The target is a putative Fis-like DNA-binding protein from Pseudomonadota: MSSFRVGEALVSGKGGTASGRRASLSQCVREAVEAYFADLNGHPPANLYEMVIREVEKPLLSSVMQQVQGNQTRAAQMLGINRSTLRKKLIQYELNG

The starting design is a 63-residue minibinder: ENEAEAGLSPRERASRRLLGKMRRTAESLGPEDQMDFLEAMRRIVKEMEERALKKFALKKKNQ

Co-folded model of the target and the binder:
Amino acid sequence: MSSFRVGEALVSGKGGTASGRRASLSQCVREAVEAYFADLNGHPPANLYEMVIREVEKPLLSSVMQQVQGNQTRAAQMLGINRSTLRKKLIQYELNG
Amino acid sequence: ENEAEAGLSPRERASRRLLGKMRRTAESLGPEDQMDFLEAMRRIVKEMEERALKKFALKKKNQ
Repeated sequence: MSSFRVGEALVSGKGGTASGRRASLSQCVREAVEAYFADLNGHPPANLYEMVIREVEKPLLSSVMQQVQGNQTRAAQMLGINRSTLRKKLIQYELNG
Repeated sequence: ENEAEAGLSPRERASRRLLGKMRRTAESLGPEDQMDFLEAMRRIVKEMEERALKKFALKKKNQ
């Protein structure tokens, strides 16, 4: 797109595109939520934030726990949350194993 | 039979599609990207839900 011409956002091809990936993920989220609103056919959302966070957070926690082979301390570090918070979420999602 | 056979209201159907997409997207990402995805979800979903509820509230007042 046009912003590349101005920003000189030339990417070296290695992890230097973290900002680009975040923008892409943000667009993915926005598009998915827009599709959700379209499916609601004009009705208001209810508990959308809580519902979506729970659904996305569970597979994230599962994936991270597999990556660290169940090491809660490493998982918490990777997630940027304290271990007590992680433990609560693992219990909530029945992933505490 | 409407309740059982339909199985899903329009809201429930929309929710399942959204949640399925979000879950599959999250599962396809590495941990760092999964964290970025969750962060985007928190910010964007909250903002878009608030905007939609505000719009709906204004529409209701115009009735």

The site is mostly helical. Target residues Leu25, Val29, Tyr36, Phe37, Leu48, Val52, Ile53 and Val56 form an extended hydrophobic surface, accompanied by acidic Asp39, Glu55 and Glu57 and basic Arg21 and Arg22. The binder lays two helices across this surface and reaches a target loop containing Pro44 and Pro45.

All structures and binding outcomes here come from computation, not experiment. Each design adds a binder mutation to the baseline, the best design up to that point.

## Design 1: L18E

The L18E variant is predicted to bind far worse than the baseline. Leu18, in the binder's first helix, rests against target Ala32, Tyr36 and Val52. The variant yields no reliable binding geometry, so its contacts cannot be read, but burying a carboxylate among these largely nonpolar groups is a likely cost.

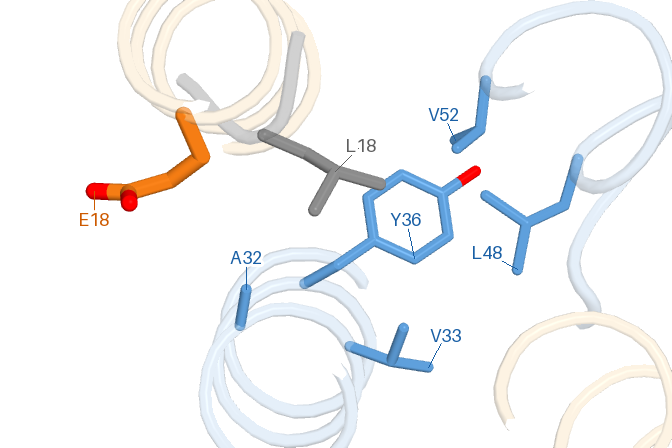
L18E overlaid on the earlier pose, with the old side chain gray, the new one orange, and target residues including Ala32, Tyr36 and Val52 blue. The close-ups each come from a single predicted structure, whose polar contacts are dashed; the discussion ignores those that don't recur across predictions.

## Design 2: L19Y

Given L19Y, binding is expected to fall short of the baseline. Tyrosine meets the same target residues as this first-helix leucine: Met51, Val52 and Glu55. However, binder Ser15, Arg23 and Leu29 lose their packing against target Met51, Glu55 and Leu25, respectively, suggesting that the ring fits only by unsettling the helix.

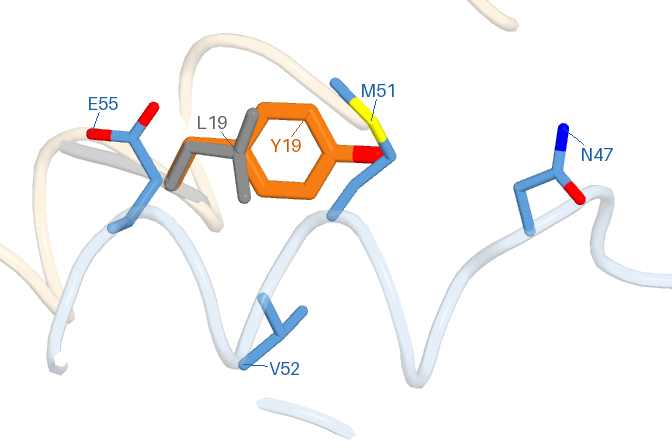
L19Y beside target Met51, Val52 and Glu55.

## Design 3: A14R

With A14R, the complex is predicted to form far less readily. Ala14 tucks its methyl group from the binder's first helix against target Tyr36 and Asp39. Arginine might seem a natural partner for that aspartate, yet the variant cannot be placed with confidence. The space is probably too tight.

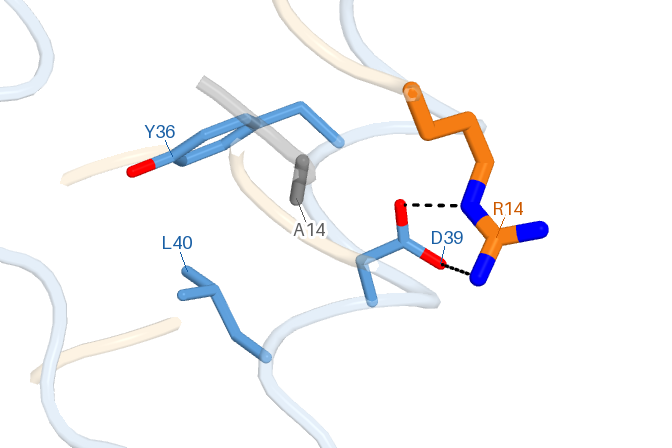
A14R with target Tyr36, Asp39 and Leu40.

## Design 4: L38T

The L38T variant has weaker computed binding than the baseline. Leu38, in the binder's second helix, lies on target Ile53 and Glu57, whereas threonine meets target Val56 and Leu60. The shorter, more polar side chain presumably covers this surface less well.

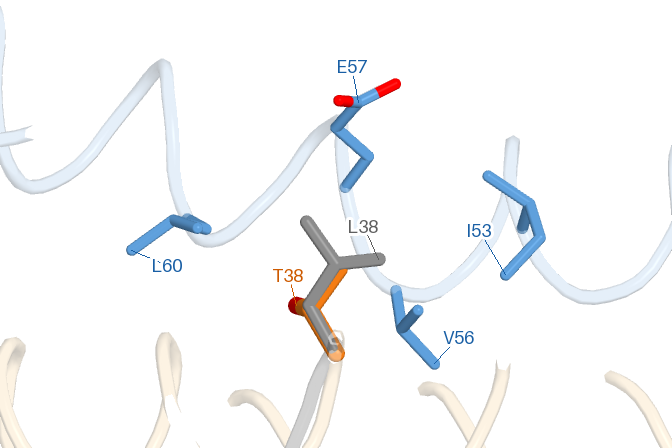
L38T among target Ile53, Val56, Glu57 and Leu60.

## Design 5: E49D

Given E49D, the design is expected to trail the baseline in binding. Glu49, in the binder's second helix, hydrogen-bonds to the backbone of target Leu48 and Tyr49 and touches Pro45 and Leu48. Aspartate retains only the Leu48 packing. Its charge is the same, but with one methylene fewer it apparently cannot reach the backbone.

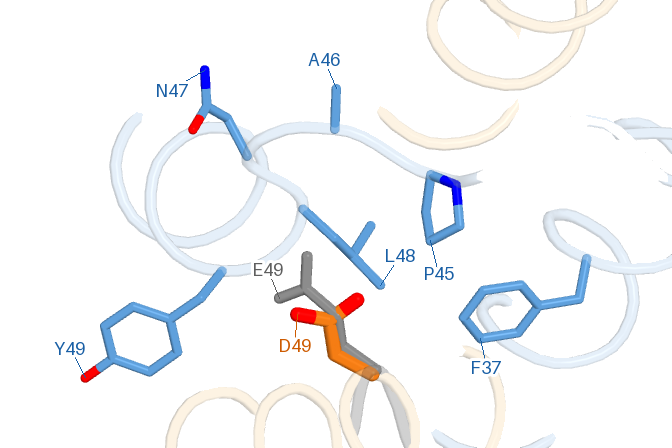
E49D near target Pro45, Leu48 and Tyr49.

## Design 6: R23Q

With R23Q, the modelled complex forms less readily. The binder's first-helix Arg23 lies against target Glu55 and makes a salt bridge with it, while glutamine only grazes it. Losing the complementary charge is the simplest explanation.

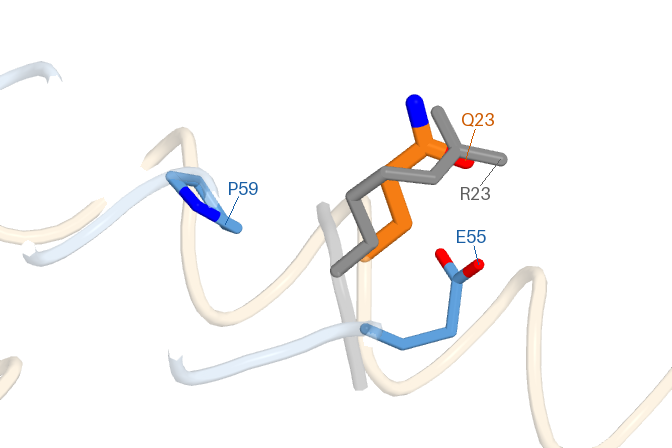
R23Q with target Glu55 and Pro59.

## Design 7: P31V

The P31V variant is predicted to bind better than the baseline. Pro31, at the start of the binder's second helix, scarcely reaches target Leu60 and Gln67. Valine settles against target Ser63 and Val64, and this added nonpolar packing plausibly outweighs a lost contact between binder Met35 and target Leu79. P31V is carried forward.

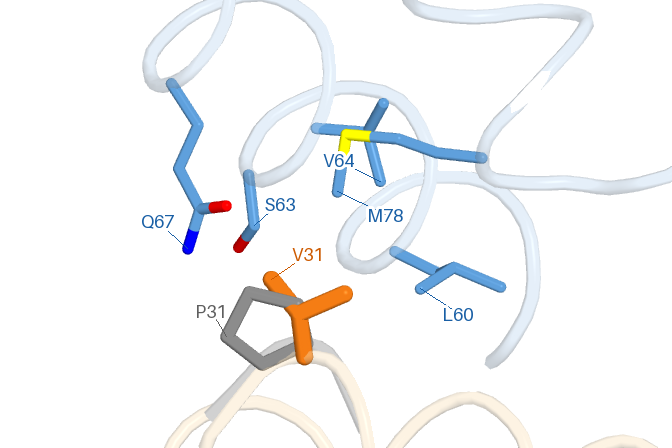
P31V beside target Leu60, Ser63, Val64 and Gln67.

## Design 8: M48I

Given M48I, binding is expected to fall far below the new baseline. Met48, in the binder's second helix, spans target Arg30, Val33, Glu34 and Phe37, of which isoleucine keeps Val33 and Phe37. Binder Glu49 also loses its hydrogen bond to the target's Leu48 backbone. The shorter, β-branched residue seems both to cover less surface and to disturb its neighbor.

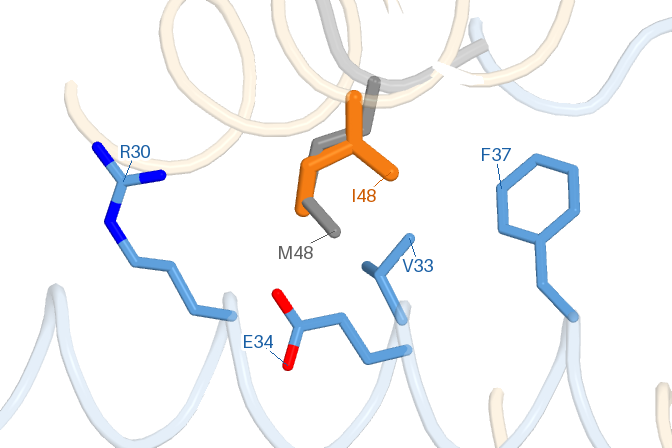
M48I with target Arg30, Val33, Glu34 and Phe37.

## Design 9: F37L

With F37L, the complex is predicted to form about as readily as before. The binder's second-helix Phe37 covers target Leu25, Val29 and Val56, while leucine reaches only Val56. Binder Met41 gains contact with target Ile53, but the contacts do not clearly explain the tolerance. The baseline keeps phenylalanine.

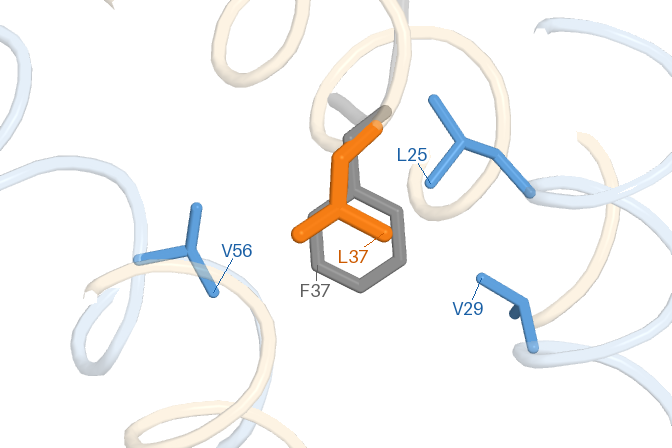
F37L beside target Leu25, Val29 and Val56.

## Design 10: M48W

The M48W variant is computed to bind worse than the baseline. Tryptophan preserves methionine's contacts with target Val33, Glu34 and Phe37 but misses Arg30, and binder Glu49 loses its hydrogen bond to the target's Tyr49 backbone. Together with M48I, this suggests that flexible reach matters more here than hydrophobic bulk.

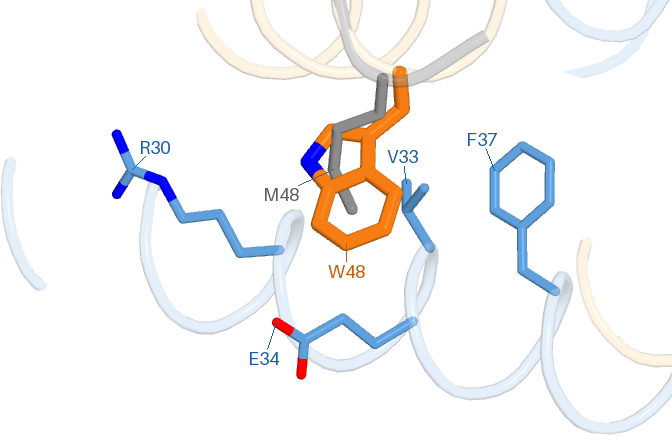
M48W among target Arg30, Val33, Glu34 and Phe37.

## Design 11: A14S

Given A14S, the design is expected to bind less well than the baseline. Serine touches target Tyr36 and Asp39 just as alanine does, so the contacts offer no explanation. Its hydroxyl may shed water without finding a partner. Both substitutions at this position are consistent with a snug site for a small nonpolar group.

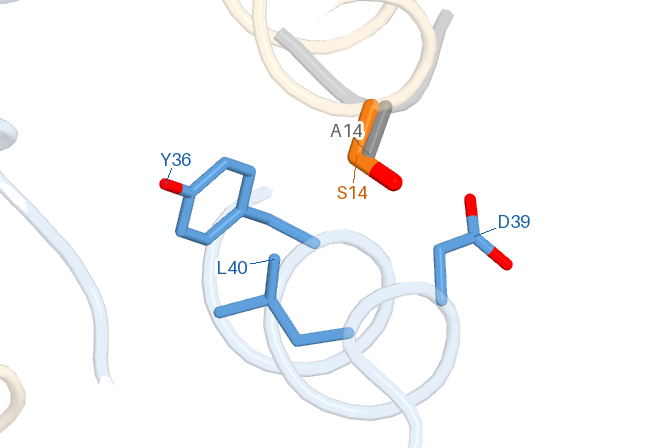
A14S near target Tyr36, Asp39 and Leu40.

## Design 12: R42I

With R42I, the predicted complex forms less readily. Arg42, in the binder's second helix, runs along target Tyr49 and Ile53 and pairs with Glu57. Isoleucine maintains the packing without the salt bridge, which points to the charge as the missing contribution.

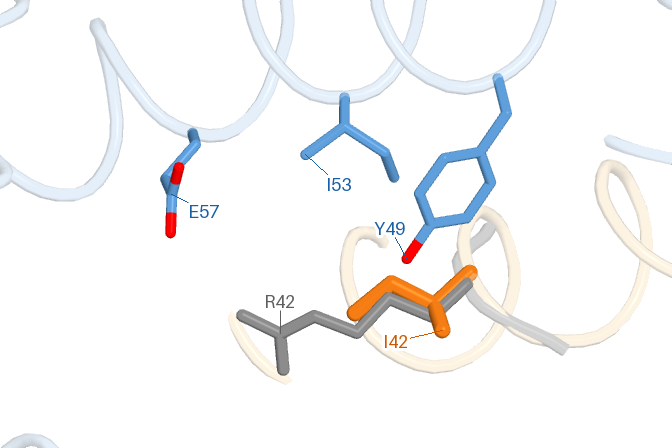
R42I with target Tyr49, Ile53 and Glu57.

## Design 13: S15N

The S15N variant has stronger predicted binding than the baseline. The binder's first-helix Ser15 contacts target Met51. Asparagine keeps that contact and extends to target Tyr36, both touching it and hydrogen-bonding to it. The longer amide appears to offset the loss of contacts from binder Val31 and Gln34 to target Ser63. S15N joins P31V in the baseline.

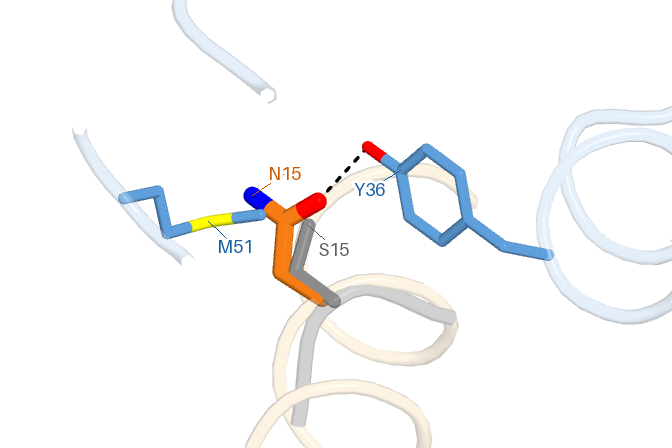
S15N beside target Tyr36 and Met51.

## Design 14: L38E

Given L38E, binding is expected to fall short of the updated baseline. Binder Leu38 now rests on target Ile53, Val56 and Glu57. Glutamate gives up Ile53 and brings a negative charge close to Glu57, probably adding repulsion. As with threonine, a polar replacement forfeits the isoleucine contact.

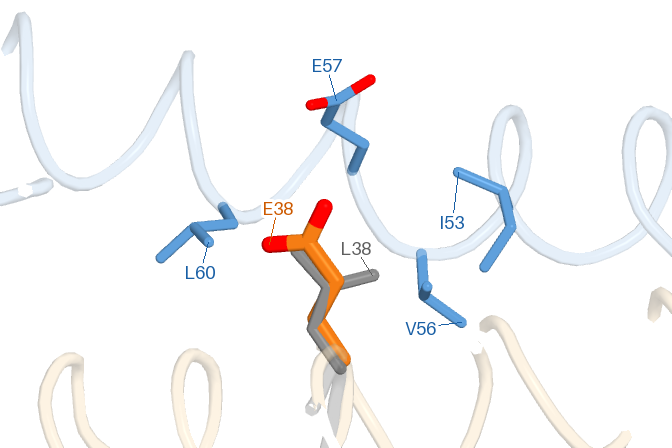
L38E among target Ile53, Val56, Glu57 and Leu60.

## Design 15: M41A

With M41A, the complex is predicted to form more readily. Met41, in the binder's second helix, presses on target Val29, Val52 and Val56, whereas alanine makes only glancing contact. Meanwhile, binder Met22 gains target Val56, and binder Ala26 and Glu27 reach target Pro59. Removing bulk may let the first helix sit closer. M41A is carried forward.

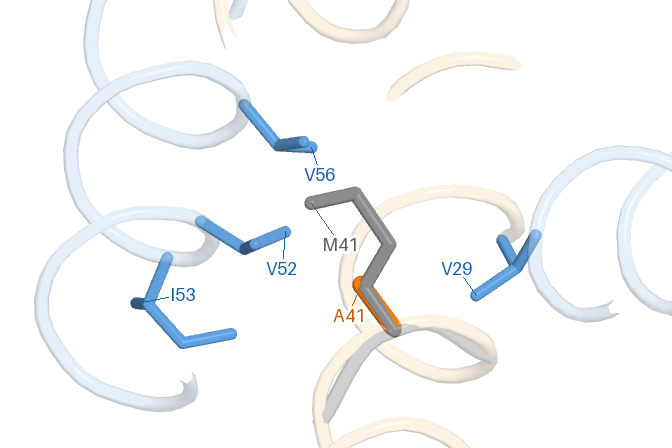
M41A with target Val29, Val52, Ile53 and Val56.

## Design 16: E49Y

The E49Y variant is predicted to bind worse than this baseline. Tyrosine leans on target Pro45 but lacks glutamate's hydrogen bonds to the backbone of target Leu48 and Tyr49. Binder Ala52 and Leu53 also lose touch with that proline. Like E49D, this suggests a need for a carboxylate at the proper distance.

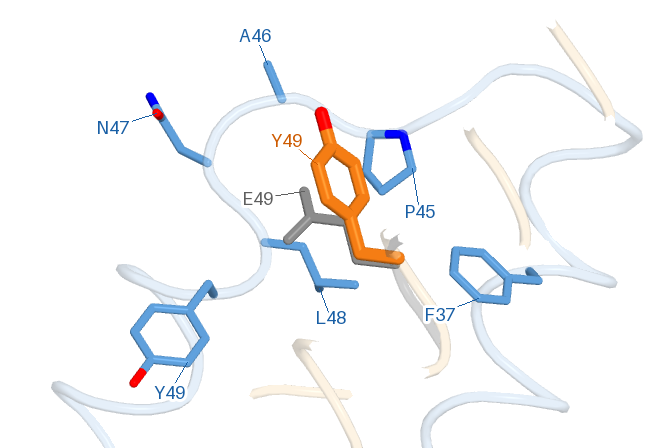
E49Y near target Pro45, Leu48 and Tyr49.

## What the predictions favor

The best design is P31V/S15N/M41A, predicted to bind far better than the start and with a confidently modelled interface: ENEAEAGLSPRERANRRLLGKMRRTAESLGVEDQMDFLEAARRIVKEMEERALKKFALKKKNQ

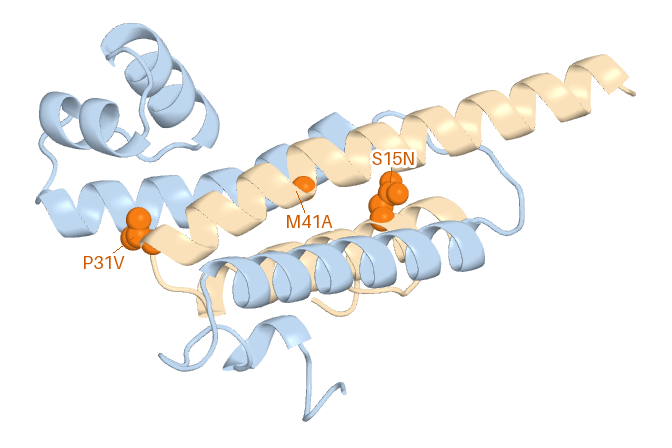
The final complex, with the target pale blue, the binder pale orange and the P31V/S15N/M41A side chains as orange spheres.

On the binder's first helix, the predictions favor a close fit around target Tyr36 and Val52: small nonpolar Ala14, a hydrogen-bonding amide at Asn15, and aliphatic Leu18 and Leu19. Binder Arg23 is preferred to a neutral amide beside target Glu55, although the final model shows packing there without the original salt bridge.

On the binder's second helix, they favor Val31 near target Ser63, hydrophobic Leu38 over target Ile53, and positively charged Arg42 opposite target Glu57. Binder position 48 suits a long, flexible methionine, and position 49 a glutamate that reaches the backbone of target Leu48 and Tyr49. Alanine is preferred to methionine at binder position 41, while position 37 accepts phenylalanine or leucine.

The predictions argue most strongly against a charge at binder position 18, a large charged residue at 14 and β-branched isoleucine at 48. They also disfavor polar groups at 14 and 38, aromatic rings at 19, 48 and 49, and a shorter acid at 49. Across this surface, side chains of suitable length and polarity appear to count for more than added bulk.